Client: How does a small binder cover an oily stretch of helix while also satisfying the charged side chains and loop backbone around it? That is the problem at this site on the ComK protein of Selenomonas ruminantium.

The target sequence is: MQINQRKLLLSSKGIDALYEVDTACGSFAAVIKRSDGTEELYPNCKVDMVLDKLAAERGKSLARLRLLRGRKLKKKNLHVDFYEIGLPLILMPVRHRRAVNSNHGVMAFLNVARICKVEGKEQAVVTFISGEKLQLRESASSVRAKLVAGRELLYENMFARSEELHYMRVTLRRLHRFMGEDL

The starting minibinder, of 73 residues, is: SRRLRREIRELQAALEVLFKQKYDTFLLYTEEMEAGDKRKAGEYARQLFAIGRAFRAVEAEADAKVEELKRLQ

A model of the two together, with the target as the first chain:
Amino acid sequence: MQINQRKLLLSSKGIDALYEVDTACGSFAAVIKRSDGTEELYPNCKVDMVLDKLAAERGKSLARLRLLRGRKLKKKNLHVDFYEIGLPLILMPVRHRRAVNSNHGVMAFLNVARICKVEGKEQAVVTFISGEKLQLRESASSVRAKLVAGRELLYENMFARSEELHYMRVTLRRLHRFMGEDL
Amino acid sequence: SRRLRREIRELQAALEVLFKQKYDTFLLYTEEMEAGDKRKAGEYARQLFAIGRAFRAVEAEADAKVEELKRLQ
Repeated sequence: MQINQRKLLLSSKGIDALYEVDTACGSFAAVIKRSDGTEELYPNCKVDMVLDKLAAERGKSLARLRLLRGRKLKKKNLHVDFYEIGLPLILMPVRHRRAVNSNHGVMAFLNVARICKVEGKEQAVVTFISGEKLQLRESASSVRAKLVAGRELLYENMFARSEELHYMRVTLRRLHRFMGEDL
Repeated sequence: SRRLRREIRELQAALEVLFKQKYDTFLLYTEEMEAGDKRKAGEYARQLFAIGRAFRAVEAEADAKVEELKRLQ
């Protein structure tokens, strides 16, 4: 089944990550890592085609997402281009593998909302809510810094859609200040 | 008093748990809404409502104890 004939946003299966893998004889495939831990493999498909399909399912285009990504968010010395497909799907780019040749993608795109743990040192291991792990070719400190920025972006998007979450956060801060725990 | 401060801190901890539950459940709600599964989204919406009610109840108790503490000081 070709990727264009398939709905990628499924109600029973979420998306944890997108990346490319090498296949036999120097070929490649796109991988969709699902929230249940299963992987969908699309031979001869670039991860850009997956991103474009996801964008289209949300009424957007990859070109528009790249334009918005190129408008840097104000971050303290952090330059990370997130793909905001649509709440809650915010994709964080990380180095996943070394390129076999110049046409093979090296980046994985991780769903910020689905990452529960980052381990390792020079090569991070990310654990998703499913318990599944993904080894990266990027340092844990770099991945953690990106994750902090991604979670801030996710919070901003969620608070814009949930006045009650915003109210609850304000209430907690008010009580902390009264009790003298303004640290 | 020392007792009131301890009780307020315990209520703050309960509020933090409810905030985390609200945050986590809201993520699930948005996932189902974006996927078009209105039945599952409705289940999460009911949970979000229940969490909000619990938060307001605990907040009201905390606020009452805060006012009591202010009267003693």

Consultant: Nonpolar surface generally benefits from burial, whereas polar groups need partners to replace the water they lose. This binder meets the site with two helices. All structures and binding effects here are computed, so however believable they seem, none is a measurement. Each candidate is compared with the parent, the best design up to that point.

Client: What is the expected effect of A45S on binding?

Consultant: It is expected to enhance binding greatly, and this candidate becomes the parent. Position 45, in the second helix, makes no steady target contact as either alanine or serine. Elsewhere, binder E31 gains packing against target K13 and a hydrogen bond to the G14 backbone, binder E32 forms a salt bridge with K13, and binder A35 leaves target S11. Those loop contacts may account for the gain, but how the serine would bring them about is unclear.

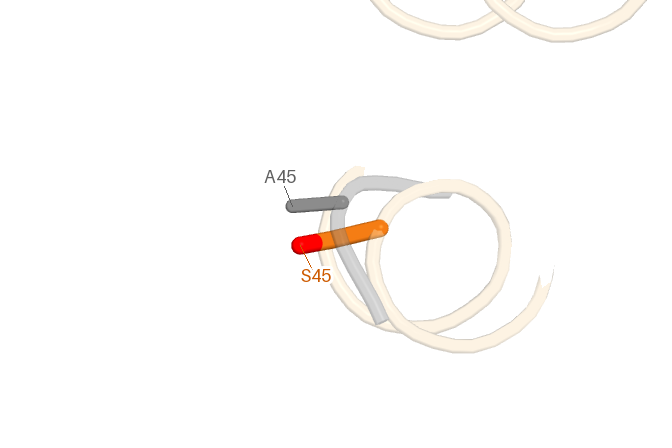
A45S is shown with the old side chain gray and the new one orange; target residues, blue in close-ups, are too distant to appear here. Throughout, dashed lines are the polar contacts of just the one model drawn; the text follows the consensus of the predictions, so the two can differ.

Client: Does L27K impair binding?

Consultant: Yes, predicted binding is severely impaired. The leucine, in the first helix, rests against target L154 and M158, while lysine finds no steady partner. Binder F26 also loses target R161, and binder E31 loses its loop contacts. A charged tip probably suits this nonpolar patch poorly.

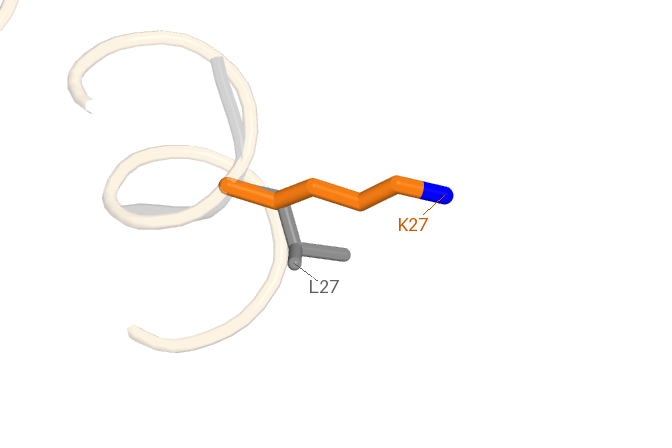
L27K is shown with the old binder laid onto the new pose and no target residue near enough to draw.

Client: Is E31R a favourable change?

Consultant: No, it is predicted to be strongly unfavourable. The first-helix glutamate holds target K13 and the G14 backbone. Arginine instead hydrogen-bonds to the target's A113 backbone and lies against I129. Binder T30 and E34 gain contact with target P88, but the bridge from binder E32 to K13 is lost. Reversing the charge beside a lysine plausibly dislodges this part of the helix.

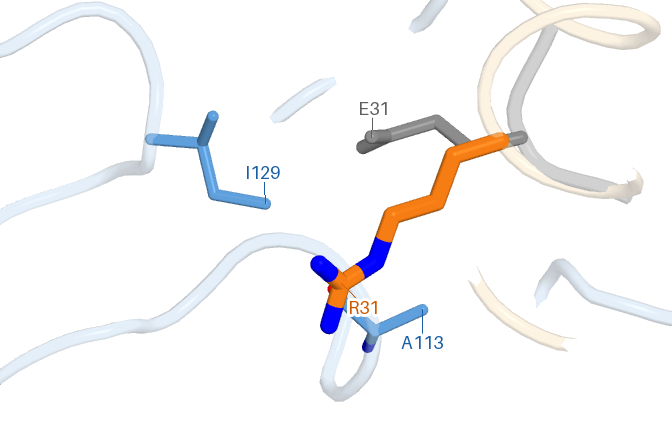
E31R is shown with target A113 and I129, the old binder laid onto the new pose.

Client: What should Y23D do to binding?

Consultant: It is expected to diminish binding sharply. The tyrosine reaches from the first helix to target Y155, M158 and L165. With aspartate, the binder cannot be placed reliably, so its new contacts are unknown. The likely cost is trading a broad aromatic surface for a small charge that is hard to bury.

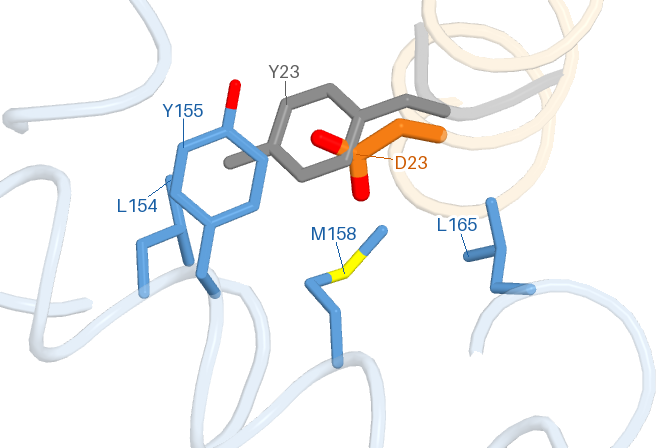
Y23D is laid onto the parent's pose beside target L154, Y155, M158 and L165.

Client: Does R9N weaken binding?

Consultant: Yes, modelled binding is weaker. Early in the first helix, arginine lies against target M179, which asparagine only grazes. The shorter side chain seems to lack the necessary reach.

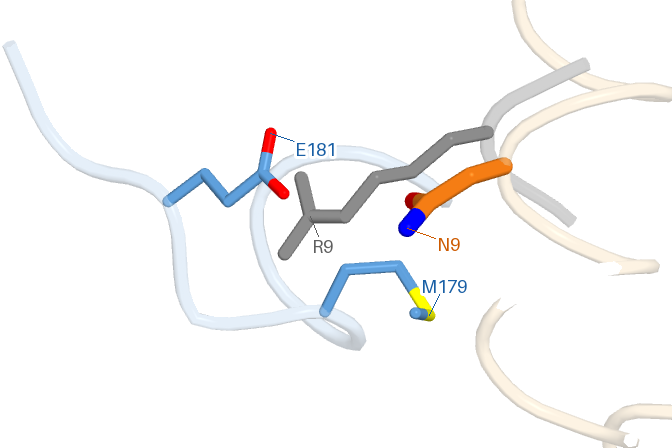
R9N is shown with target M179 and E181.

Client: Could you say whether F19N is favourable?

Consultant: It is highly unfavourable in the prediction. This first-helix phenylalanine sits among target Y155, F159, L165, M168, R169 and L172. Asparagine retains only M168 and L172, and binder E31 stops packing against target K13. A small polar amide presumably leaves this largely hydrophobic surface poorly covered.

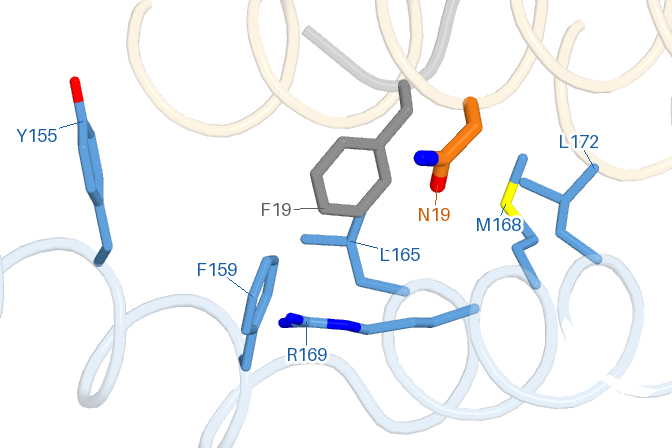
F19N is shown with target Y155, F159, L165, M168, R169 and L172.

Client: What effect is expected from L15Q?

Consultant: A large loss of binding is expected. The first-helix leucine only brushes target L172 and L175, yet the glutamine candidate has no dependable placement on the target. Such light contacts do not explain the loss. Leucine might support the binder's own fold, but that is conjecture.

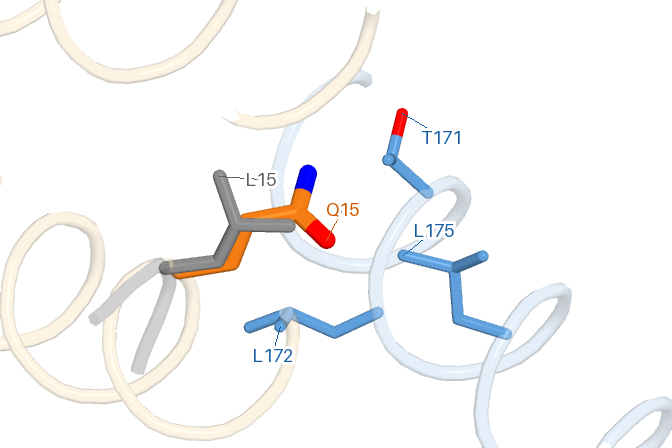
L15Q is laid onto the parent's pose beside target T171, L172 and L175.

Client: Is binding impaired by I8N?

Consultant: Yes, computed binding suffers badly. Isoleucine, near the start of the first helix, meets target M179, and with asparagine the binding arrangement becomes uncertain. A branched hydrocarbon probably suits methionine better than an amide does, and asparagine is also a poor helix former.

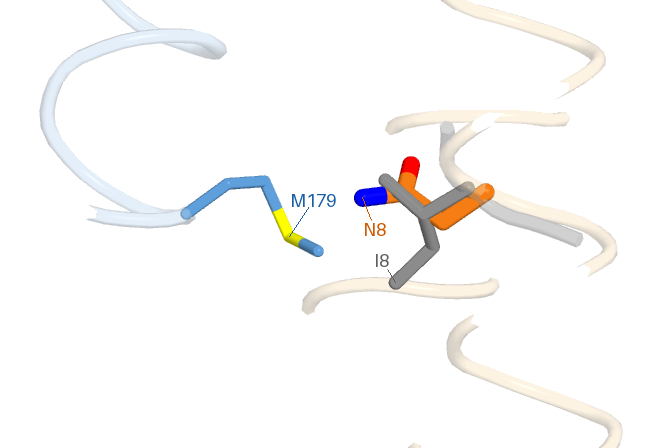
I8N is laid onto the parent's pose beside target M179.

Client: Would R5K be a favourable mutation?

Consultant: It is predicted to be about neutral, so the parent stays. Both arginine and lysine lean on target M179 from the start of the first helix. Each offers a long carbon chain with a positive tip, which may make them interchangeable here.

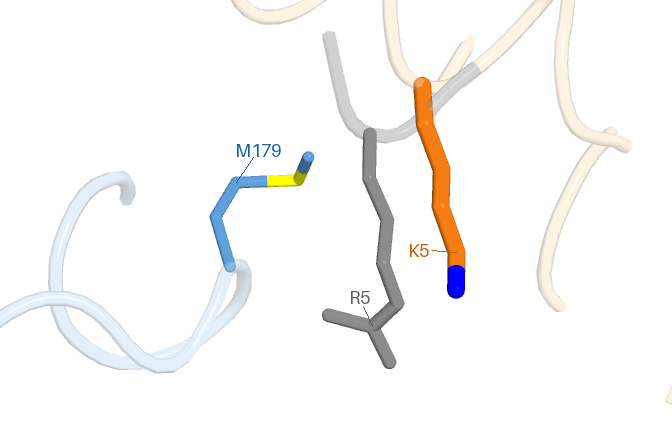
R5K is shown with target M179.

Client: How is E34N expected to affect binding?

Consultant: It is expected to enhance binding, and this candidate, carrying A45S too, becomes the parent. The glutamate, late in the first helix, packs against target R58 and forms a salt bridge with it. Asparagine keeps the packing and exchanges the bridge for a hydrogen bond to the target's L87 backbone. An amide can donate a hydrogen bond where a carboxylate cannot, and that may be worth more here than the charge pair.

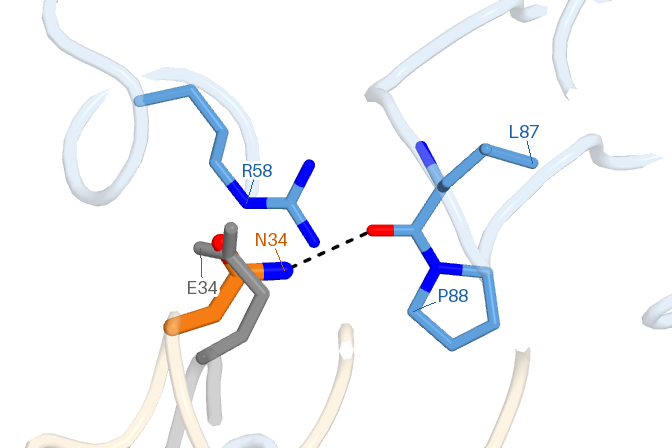
E34N is shown with target R58, L87 and P88.

Client: Does K22V impair binding?

Consultant: Yes, predicted binding falls far below that of the new parent. The lysine, midway along the first helix, lies across target E164, L165 and M168 and pairs its charge with E164. Valine touches only L165 and M168. Binder R9 also loses target M179, and binder E31 loses target P88. Giving up both reach and charge is the likely cause.

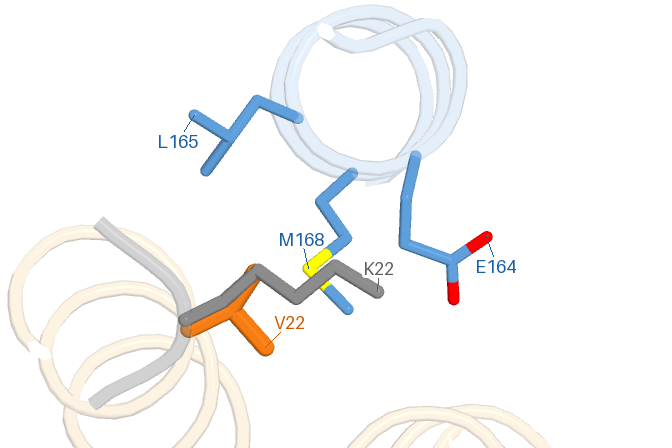
K22V is shown with target E164, L165 and M168.

Client: Is K22F favourable at the same position?

Consultant: No, it is modelled as very unfavourable. Phenylalanine keeps the lysine's packing against target E164, L165 and M168, but cannot form the salt bridge. Binder R56 gains target Y167, while binder E31 loses its bond to target G14 and binder N34 leaves target R58. Bulk apparently cannot stand in for the charge.

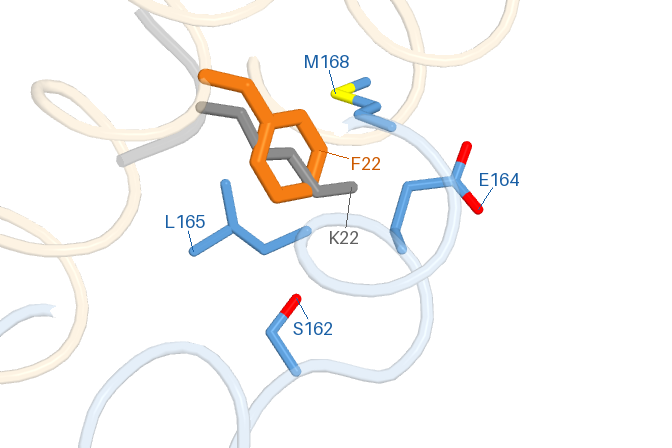
K22F is shown with target S162, E164, L165 and M168.

Client: What is the expected effect of E31V?

Consultant: It is expected to diminish binding greatly. In this parent, the glutamate touches target K13 and P88 and hydrogen-bonds to the G14 backbone. Valine keeps only P88. Together with E31R, this suggests that the loop needs a hydrogen-bond acceptor here, which neither replacement side chain supplies.

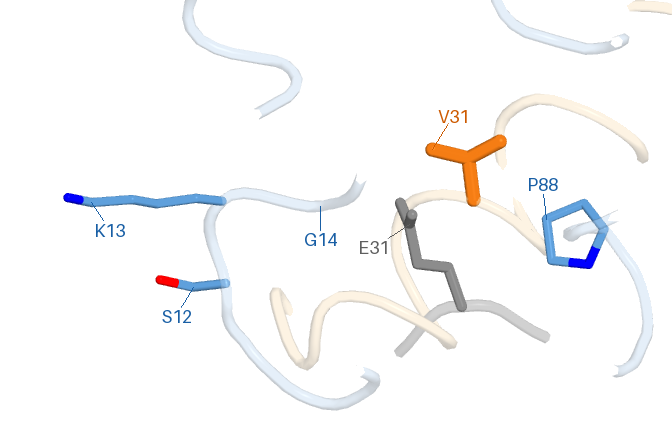
E31V is shown with target S12, K13, G14 and P88.

Client: Does F26R harm binding?

Consultant: Yes, the predicted harm is large. The first-helix ring covers target M158, R161, S162 and L165, whereas arginine keeps just M158 and L165. Binder L27 picks up target L154, but binder R9 loses target M179. Arginine probably fits less snugly, and it brings a positive charge toward target R161.

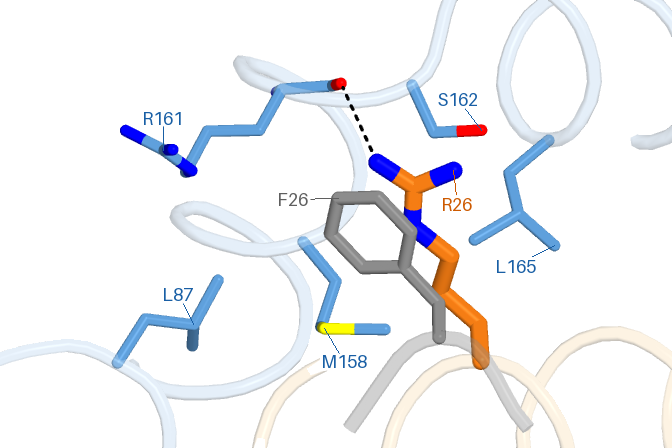
F26R is shown with target L87, M158, R161, S162 and L165.

Client: Would you call E32R favourable?

Consultant: No, it is computed to be unfavourable. The first-helix glutamate's salt bridge with target K13 gives way to a hydrogen bond from arginine to the target's S12 backbone. Binder N34 gains a hydrogen bond to target R58, but binder E31 loses target K13 and G14. The loop again appears to prefer an acidic partner.

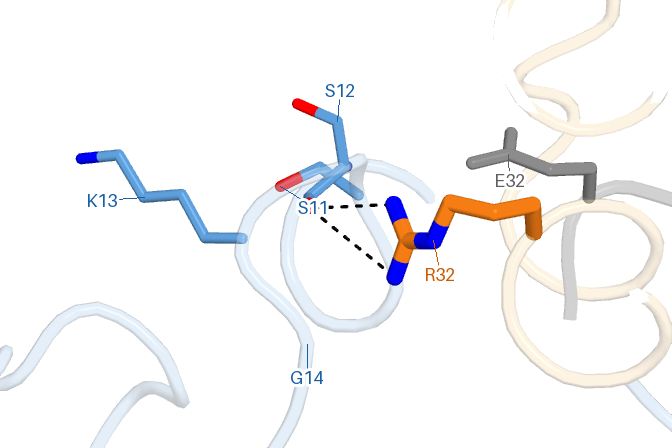
E32R is shown with target S11, S12, K13 and G14.

Client: What should R9E do to binding?

Consultant: It is expected to diminish binding. Glutamate still meets target M179, as arginine does, though binder L15 loses target L172. The contacts explain little. Since both R9N and R9E remove a positive charge near target E181, electrostatics may contribute.

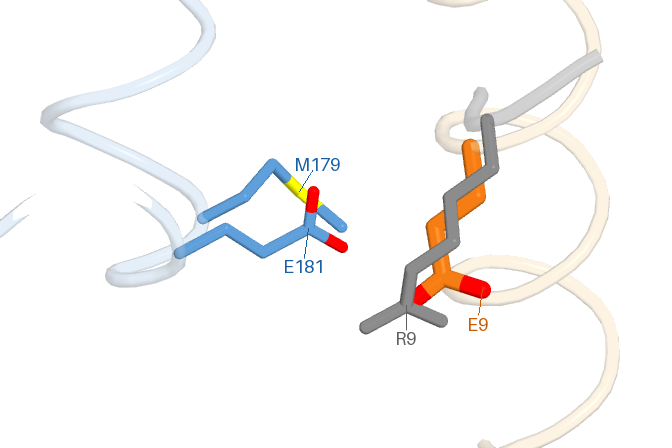
R9E is shown with target M179 and E181.

Client: Does K22M impair binding?

Consultant: Yes, modelled binding is heavily impaired. Methionine resembles lysine in shape and preserves the packing with target E164, L165 and M168, but the salt bridge disappears. Binder F55 and R56 gain target Y167, while binder E31 loses target K13 and G14. Every replacement at position 22 lacks the charge pair with E164, making that the likeliest common cause.

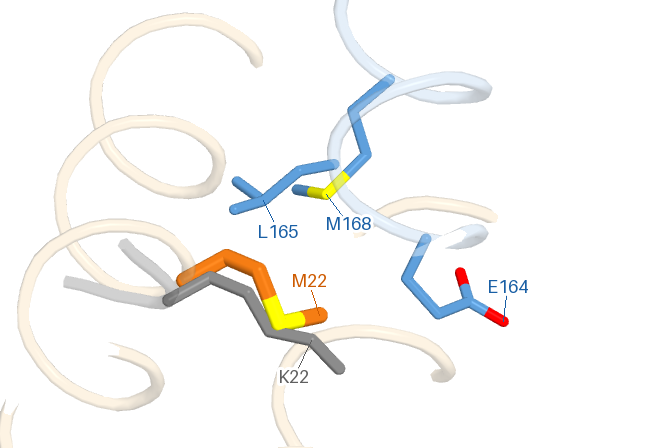
K22M is shown with target E164, L165 and M168.

Client: Which candidate is best overall?

Consultant: The one combining A45S and E34N. It is predicted to bind far better than the starting design, and its interface is modelled with confidence.

Its sequence is: SRRLRREIRELQAALEVLFKQKYDTFLLYTEEMNAGDKRKAGEYSRQLFAIGRAFRAVEAEADAKVEELKRLQ

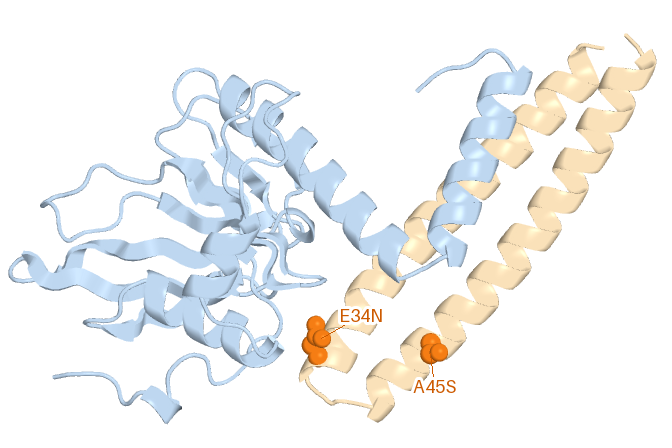
The whole final complex shows the target in pale blue and the binder in pale orange, with the side chains changed by A45S and E34N as orange spheres.

Client: So what does this target want from a binder?

Consultant: The predictions favour a nonpolar centre, with aromatic binder residues F19, Y23 and F26 and aliphatic L27 covering the target around Y155, M158, L165 and M168. They also favour hydrophobic side chains at binder positions 8 and 15. Near target M179, arginine is preferred at binder position 9, while position 5 accepts arginine or lysine.

Around that centre, they favour matched polar partners: binder K22 for target E164, acidic binder E31 and E32 for the target loop at K13 and G14, and binder N34 for the target's L87 backbone. Serine is favoured at binder position 45, for no reason evident from direct contact. The second helix also sets F55 against target M168 and pairs E59 and D63 with target R174, though no candidate tests those positions.

The changes the predictions disfavour are polar or charged replacements at the hydrophobic positions, an uncharged residue at binder position 22 even when it keeps the packing, and valine at 31 or arginine at 31 or 32 in place of the acids facing target K13.